# Designing a minibinder against an archaeal lipoate–protein ligase

The target is an archaeal lipoate–protein ligase, or possibly one domain of it: MKRAEYKVPGGKLLVAETEVKDGVLTTVKVTGDFFMHPEEAINDLEEALSGRDASQIDEIVEGFFRGKEITLFGVSEKDFAHVLKLTLES

The starting binder is: DEEEEEELEELLESLSPEELEEFYENLIEEVERLLERLKRSGGGDERLIRALEKLRRFLKDTGVEELSPKDMVKMIKFIRKIAREVMQ

This is the structural model for those sequences.
């Protein structure tokens, strides 16, 4: 698994771990000290990314949050995509 | 609404560090008061109680400098929504 940390400027810490095989995200884990409600939504985001082409992270994250009532403090929706893509650089 | 949100965001941006800290402390106190009211009613929505408990923990573990003005506006709206449900 590749791991990245991203301290959001003026915000909280995001940590992502990914595993990629043949350009596909086979494992996705996201943690951090941000607020998310409902708290289960993080598991749903991880599942929405799992099995998908790693080149589509931005679109998948944006689409996941669209139309859902998910409350975030300390990070923004785009920060999730950012930290995930950082795992692909290392 | 959006106009009200922009006005609140601008107000928060205008506060001195000391004023912002005091505002933050008052938010924590408001969350605690709502929690006590919900628990005292004996039939409070468990979902709301859990959400407020998580928010209280988050606020106590977070410095105000770790939240943007937009985050604070969203937080105020979140608290107000819960407060309206408590009053019903």
């Amino acid at each position: 698994m590749k791991r990245a940390e991203y301290k959001v400027p003026g915000g909280k810490l995001l940590v992502a771990e990914t595993e990629v095989k043949d350009g596909v995200l086979t494992t996705v884990k996201v943690t951090g000290d941000f607020f998310m409600h409902p708290e289960e939504a993080i598991n749903d985001l991880e599942e929405a990314l799992s099995g998908r082409d790693a080149s589509q992270i931005d679109e998948i994250v944006e689409g996941f949050f669209r139309g859902k009532e998910i409350t975030l403090f300390g990070v923004s929706e785009k920060d999730f995509a950012h930290v995930l893509k950082l795992t692909l650089e290392s | 609404d959006e106009e009200e949100e922009e006005e609140l965001e601008e107000l928060l941006e205008s506060l001195s560090p000391e004023e912002l800290e005091e505002f933050y402390e008052n938010l924590i106190e408001e969350v605690e008061r709502l929690l006590e009211r919900l628990k005292r009613s004996g039939g409070g929505d468990e979902r709301l109680i859990r959400a407020l408990e998580k928010l209280r923990r988050f606020l106590k573990d977070t410095g105000v400098e770790e939240l943007s003005p937009k985050d604070m506006v969203k937080m105020i709206k979140f608290i107000r929504k819960i407060a309206r449900e408590v009053m019903q």

All structures here are computed, and the binding outcomes are predictions drawn from them, not measurements.

1. Should we prioritize a binder carrying Leu55Ile + Asp61Asn + Glu65Arg + Phe78Tyr? No, predicted binding falls sharply, so the starting binder remains the best design so far. In the binder's third helix, Ile55 touches the target's Phe35 but misses Phe73, which leucine also reached. In the fourth helix, Tyr78 loses the target's His37. The binder's Arg50 also gives up its salt bridge to the target's Glu39. Asn61's new backbone hydrogen bond to the target's Lys12 apparently cannot offset these losses.

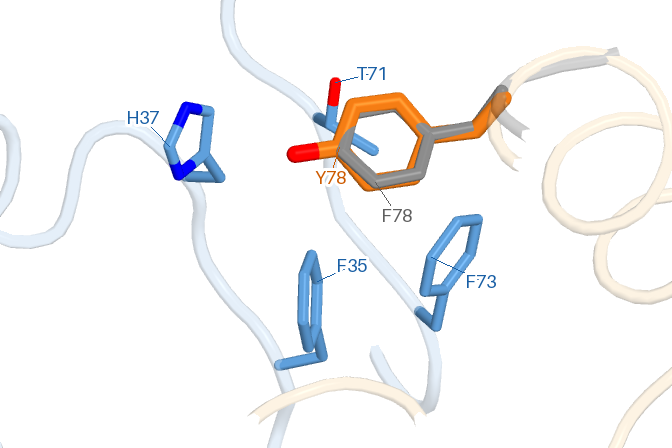
Phe78Tyr beside the target's Phe35, His37, Thr71 and Phe73, with the old side chain gray, the new one orange and target residues blue. Each close-up shows one of several predicted models, with close polar atoms joined by dashes; the text counts only contacts that most of the models share.

2. Is Arg50Lys + Phe58Leu + Leu67Arg + Asp71Glu worth making? Probably not; a large drop in binding is predicted. The binder's Phe58, in the third helix, lies against the target's Lys12, Phe34, Phe35 and Phe73, whereas the smaller leucine loses Phe34 and Phe35. In the following loop, Arg67 leaves the target's Phe73. Lys50 and Glu71 preserve their predecessors' polar contacts, so lost hydrophobic packing is a plausible cause.

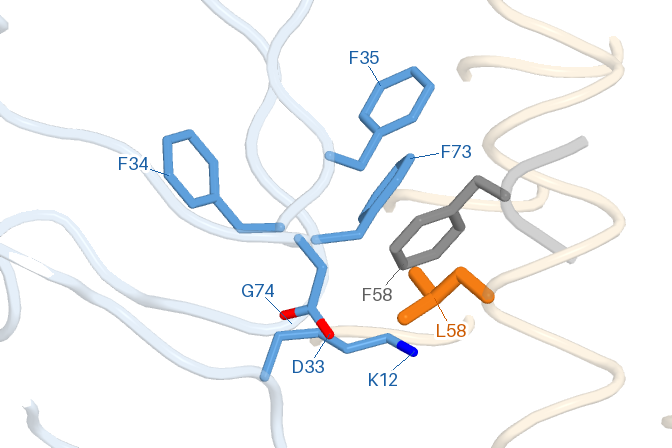
Phe58Leu with the target's Lys12, Asp33, Phe34, Phe35, Phe73 and Gly74.

3. Should Lys54Arg + Phe58Tyr + Glu66Arg + Asp71Asn bind worse than the best design so far? No, it is predicted to bind about the same and is not adopted. Arg54 retains lysine's bonds to the target's Met36 backbone and Glu39, and also reaches Phe35. Tyr58 loses the target's Phe34 but hydrogen-bonds to the Gly74 backbone, which Asn71 releases. Arg66 replaces salt bridges to the target's Lys7 and Lys12 with like-charge proximity. Gains and losses may cancel.

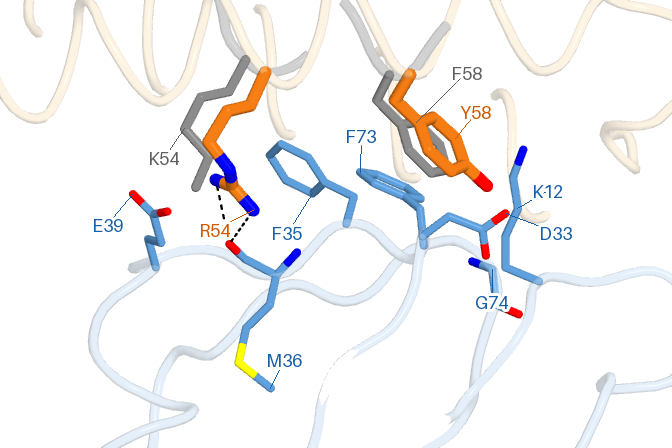
Phe58Tyr and Lys54Arg near the target's Lys12, Phe35, Met36, Glu39, Phe73 and Gly74.

4. Does Arg50Leu + Ala51Leu + Asp71Phe + Met75Phe do anything to binding? Yes, it weakens predicted binding, and the candidate is dropped. The new leucines both meet the target's His37, Phe71 spreads over its Val8, Gly10, Gly11, Gly74 and Val75, and Phe75 keeps methionine's contact with its Phe73. However, the salt bridge to the target's Glu39 from position 50 disappears, as do hydrogen bonds to its Gly74 and Leu72 backbones. Extra hydrophobic contact seems a poor substitute here.

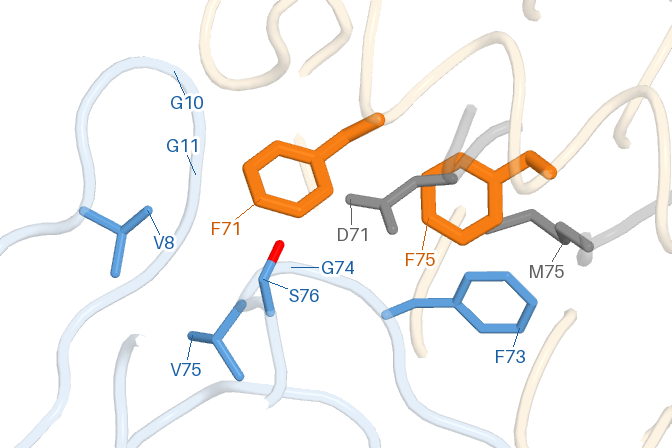
Asp71Phe and Met75Phe near the target's Val8, Gly10, Gly11, Phe73, Gly74 and Val75.

5. What is the expected effect of Glu6Arg + Leu67Val on binding? Essentially none, so the starting binder stays. Position 6, in the binder's first helix, has no lasting target contact with either residue. The shorter Val67 no longer reaches the target's Phe73, and the binder's Glu66 and Asp71 lose their bonds to the target's Lys12 and Gly74. These loop-region contacts appear dispensable.

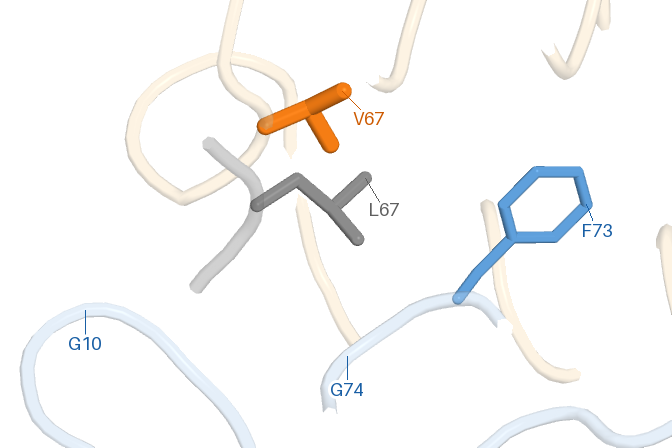
Leu67Val with the target's Gly10, Phe73 and Gly74.

6. Does Arg50Leu + Lys54Phe + Glu66Asp + Lys74Phe deserve priority? No, predicted binding falls steeply, and the complex cannot be modelled reliably. The binder's Arg50 and Lys54 both paired with the target's Glu39, while Lys54 and Lys74 hydrogen-bonded to the target's Met36 and Leu72 backbones. Hydrophobic side chains can form none of these bonds, which may explain the decline, though no single mutation can be blamed.

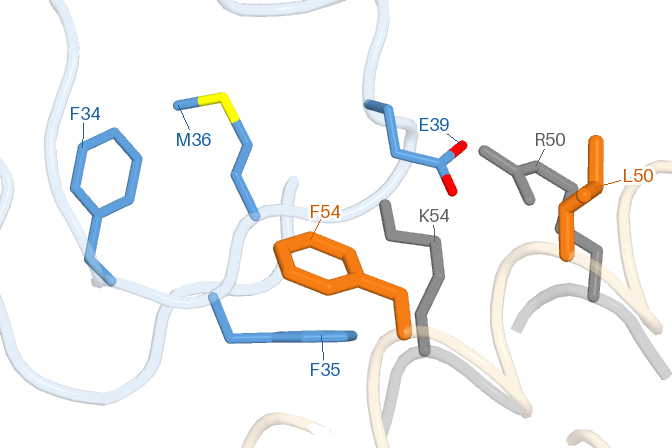
Lys54Phe and Arg50Leu with the target's Phe34, Phe35, Met36 and Glu39.

7. Is Phe58Gly + Ser68Ala worth a try? Probably not; binding is predicted to be far weaker, with no dependable placement of the binder. Ser68, in the binder's loop, only grazed the target's Gly10, so Phe58Gly is the likelier cause. Glycine removes the ring that sat among the target's phenylalanines and also tends to destabilize helices.

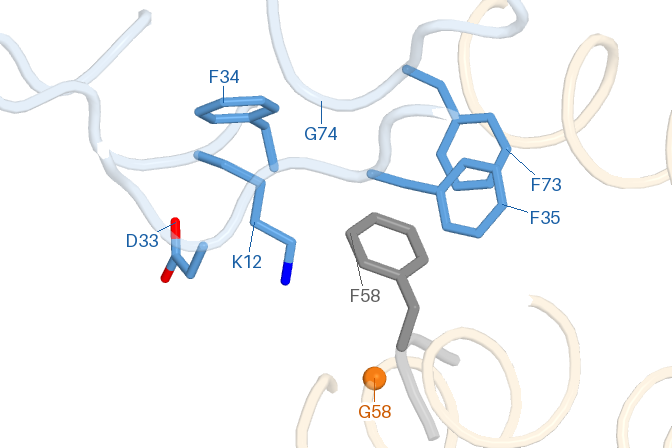
Phe58Gly with the target's Lys12, Asp33, Phe34, Phe35, Phe73 and Gly74.

8. Would Leu55Asn + Asp61Gln + Glu65Arg + Phe78Leu bind worse than the best design so far? Yes, far worse by prediction, and how it would dock is uncertain. Asparagine puts a polar amide where the binder's Leu55 touched the target's Phe35 and Phe73, while Leu78 removes a ring from the same patch. Positions 61 and 65 had only marginal contacts, but both lose negative charge near the target's Lys12 and Gly10, which could also matter.

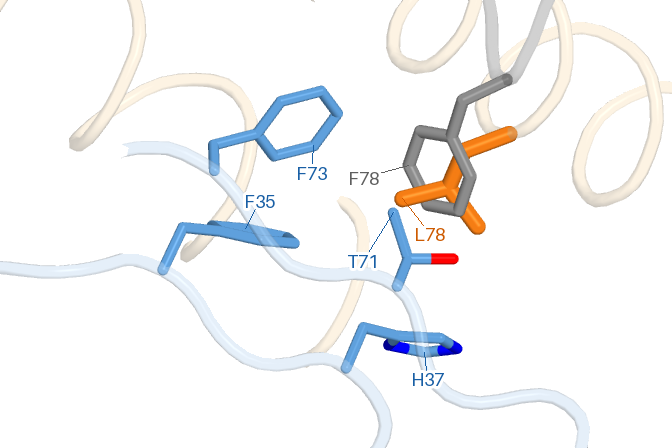
Phe78Leu with the target's Phe35, His37, Thr71 and Phe73.

9. Does Lys54Arg + Leu55Trp + Glu65Gln + Glu66Asp change binding at all? Yes, predicted binding weakens, so it is set aside. Arg54 adds a hydrogen bond to the target's His37, and Trp55 still touches its Phe35 and Phe73. The shorter Asp66 loses the salt bridges to the target's Lys7 and Lys12, but candidate 3 tolerated that loss. Tryptophan's bulk may fit poorly, although the contacts do not settle this.

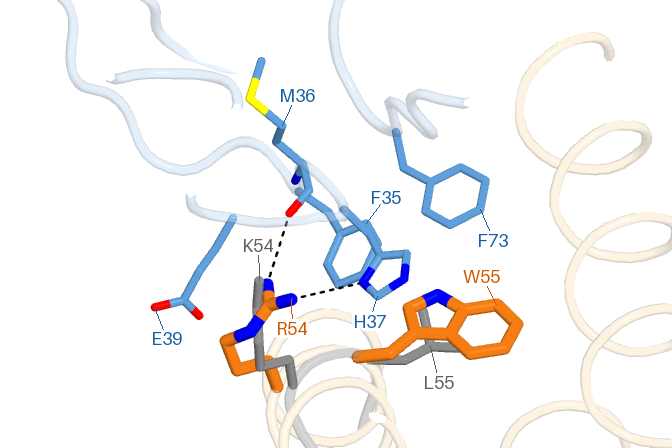
Lys54Arg and Leu55Trp with the target's Phe35, Met36, His37, Glu39 and Phe73.

10. What should we expect from Arg50Lys + Glu66Leu? It is expected to diminish binding and is not kept. Lys50 still pairs with the target's Glu39, but uncharged Leu66 abandons the target's Lys7 and Lys12 and merely brushes Gly10. The binder's Asp71 also loses its hydrogen bond. New salt bridges, from the binder's Arg47 and Lys81 to the target's Glu40 and Glu69, do not rescue the candidate.

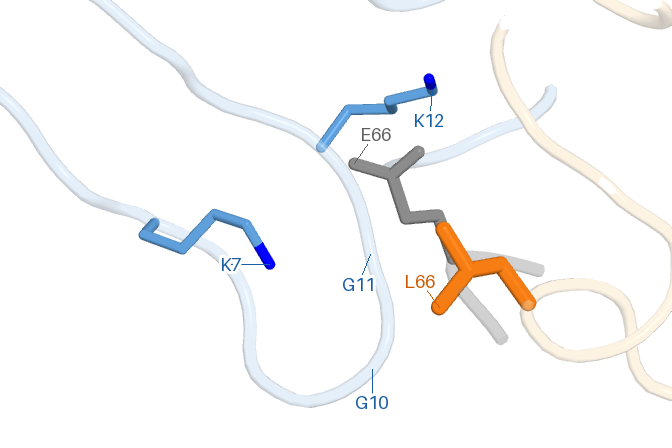
Glu66Leu with the target's Lys7, Gly10, Gly11 and Lys12.

11. Should Glu66Asn + Leu67Ser move up the queue? There is no particular reason; predicted binding is about unchanged. Asn66 gives up the salt bridges to the target's Lys7 and Lys12, and Ser67 leaves its Phe73. The binder's Lys81 gains a salt bridge to the target's Glu69. Either that compensates or these loop side chains contribute little.

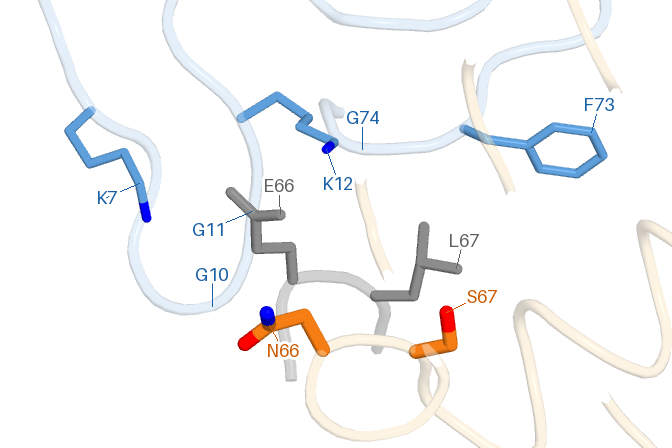
Glu66Asn and Leu67Ser near the target's Lys7, Gly10, Lys12 and Phe73.

12. Is Glu65Asn + Glu66Leu + Leu67Tyr + Lys81Arg worth it? Not for binding; no real change is expected. Leu66 rests against the target's Gly10, while Asn65 and Tyr67 make no lasting contact. In the fourth helix, Arg81 forms a salt bridge to the target's Glu69 and a hydrogen bond to its Thr71. Since Glu66Leu is tolerated here, Arg50Lys becomes more suspect in candidate 10, unless Arg81 is masking a loss.

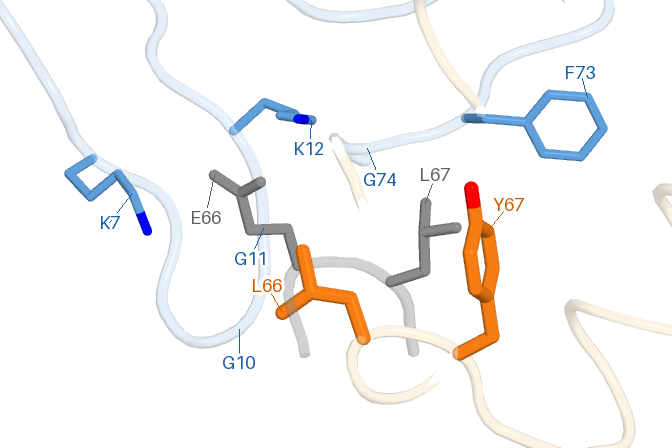
Glu66Leu and Leu67Tyr near the target's Lys7, Gly10, Lys12 and Phe73.

13. Should Lys54Ala + Phe78Leu bind worse than the best design so far? No, the prediction is about the same, and the starting binder stays. Ala54 trades bonds to the target's Met36 and Glu39 for contact with its Phe35, perhaps tolerable because the binder's Arg50 still pairs with Glu39. Leu78 loses the target's Phe73 but keeps Phe35, His37 and Thr71. Phe78Leu alone therefore seems unlikely to explain candidate 8.

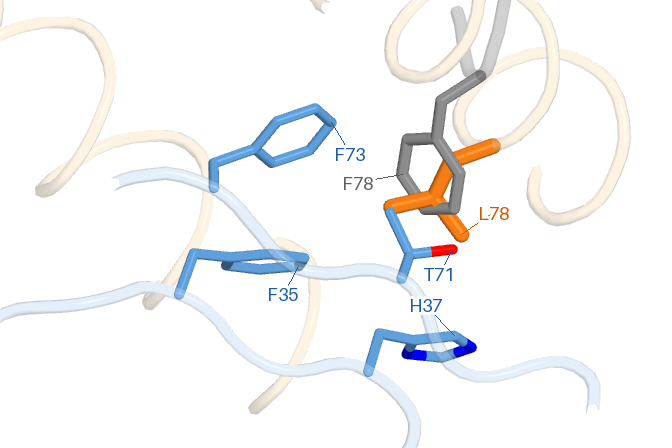
Phe78Leu with the target's Phe35, His37, Thr71 and Phe73.

14. Does Lys54Ser + Leu67Val do anything to binding? Not really; it is predicted to be neutral and is not adopted. Like alanine, Ser54 touches the target's Phe35 and forgoes the bonds to Met36 and Glu39. Val67 again falls short of the target's Phe73. Lysine at the binder's position 54 looks less important than its contacts suggest.

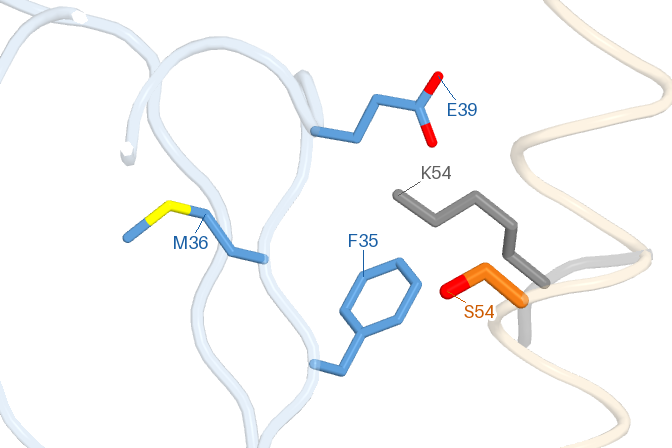
Lys54Ser with the target's Phe35, Met36 and Glu39.

15. In short, what is expected of Phe58Tyr + Asp61Phe + Asp71Ser + Lys81Pro? Weaker binding is predicted, so it is dropped. Tyr58 makes the same contacts as in the neutral candidate 3, Phe61 only skims the target's Lys12, and Ser71 loses the hydrogen bond to its Gly74. The binder's Leu55 also slips off the target's Phe35. Proline may distort the fourth helix, though its effect is not isolated.

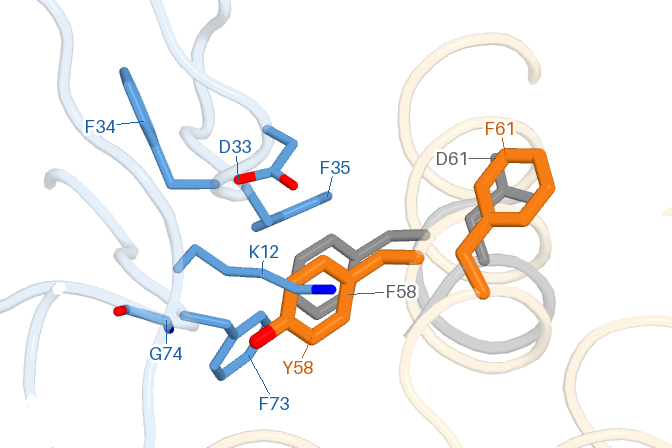
Phe58Tyr and Asp61Phe near the target's Lys12, Phe34, Phe35, Phe73 and Gly74.

16. Should we prioritize Glu65Asp + Ile82Lys? Yes, predicted binding rises, and this becomes the best design so far, with both mutations carried forward. Asp65 grazes the target's Gly10 just as glutamate did, and Lys82, in the fourth helix, comes lightly against its His37. The binder's Lys81 pairs with the target's Glu69, but that also happened in neutral and weaker candidates. The contacts do not clearly explain the gain.

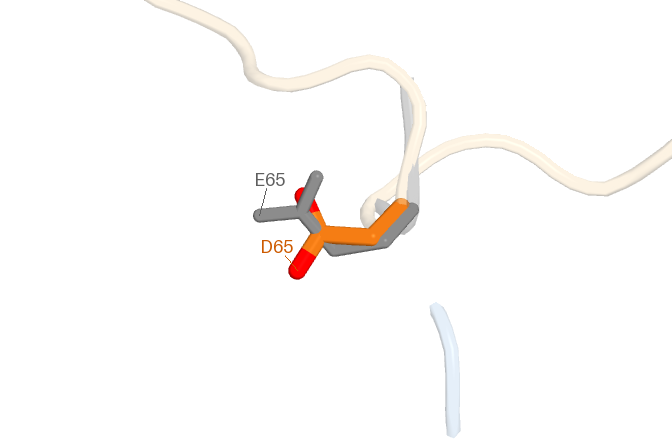
Glu65Asp, with no target residue close enough to be drawn.

17. Is it worth adding Lys54Val + Phe78Ser? Probably not; predicted binding drops far below that of candidate 16, and no trustworthy complex emerges. Small, polar serine can hardly replace a ring that covered the target's Phe35, His37, Thr71 and Phe73. Val54 cannot hydrogen-bond to the target's Met36 as lysine did, but alanine was tolerated there. Phe78Ser is thus the stronger suspect, although valine also suits helices poorly.

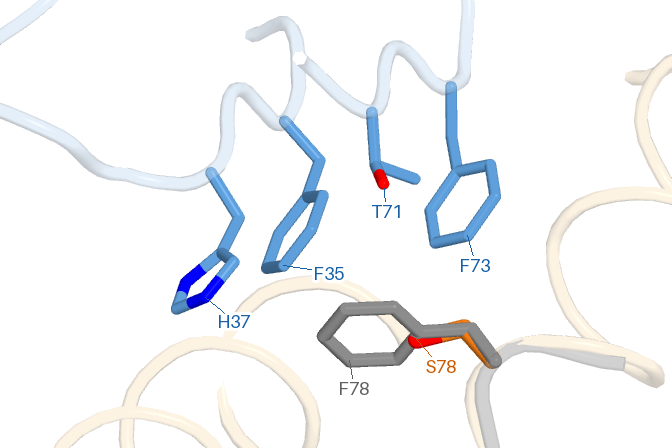
Phe78Ser, with the variant laid onto the earlier design's pose, beside the target's Phe35, His37, Thr71 and Phe73.

18. Should Tyr24Leu + Leu34Ile + Leu67Val + Lys74Gln bind worse than the best design so far? No, it is predicted to bind better, and all these mutations are kept. Val67 makes a backbone-to-backbone hydrogen bond with the target's Gly10. Gln74 loses lysine's bond to the target's Leu72 and mostly withdraws from Phe73, which the binder's Asp71 now touches. Leu24 and Ile34, in the second helix, have no lasting target contact but might adjust the fold. Leu67Val appeared in neutral candidates earlier, so it cannot take sole credit.

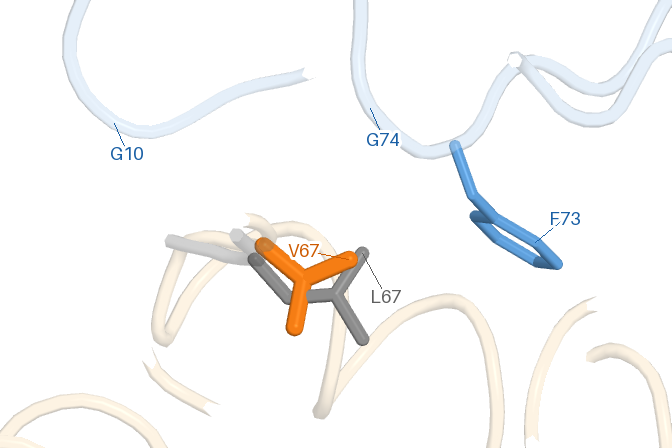
Leu67Val with the target's Gly10, Phe73 and Gly74.

Candidate 18 is the best design overall, with a confidently modelled interface and far better predicted binding than the start. It carries Tyr24Leu + Leu34Ile + Glu65Asp + Leu67Val + Lys74Gln + Ile82Lys: DEEEEEELEELLESLSPEELEEFLENLIEEVERILERLKRSGGGDERLIRALEKLRRFLKDTGVDEVSPKDMVQMIKFIRKKAREVMQ

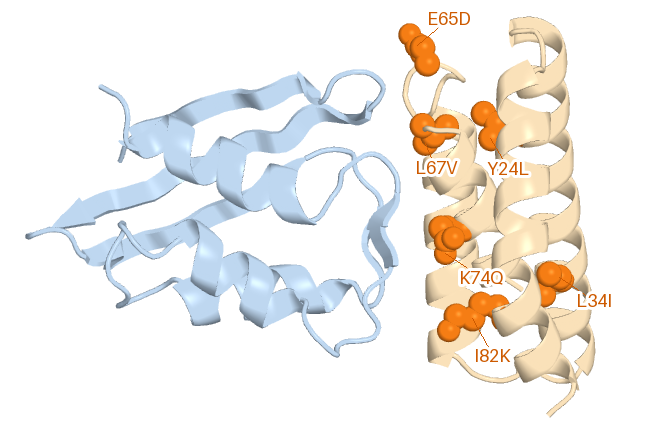
The final complex, with the target pale blue, the binder pale orange and side chains that differ from the start as orange spheres.

For this target, the predictions favor a hydrophobic cover over its Phe35 and Phe73, supplied by the binder's Leu55, Phe58, Met75 and Phe78. Position 58 appears to need an aromatic ring, with tyrosine sometimes tolerated. Position 55 does best with leucine, and position 78 with phenylalanine or possibly leucine. At the edge, the binder's Arg50 is worth keeping opposite the target's Glu39, since every candidate replacing it is predicted to bind worse.

The binder's positions 54, 66 and 67 are more forgiving, although the final design retains Lys54 against the target's Met36 and Glu39, and Glu66 against its Lys7 and Lys12. The binder's Asp61, Thr62, Val67 and Asp71 add hydrogen bonds around the target's Gly10, Lys12 and Gly74.

The predictions argue against small or polar replacements in the hydrophobic patch, wholesale swaps of charged edge residues for hydrophobic ones, and proline in the fourth helix. They favor preserving the central contacts while varying the periphery, with the caution that every candidate combines mutations, so individual effects remain inferences.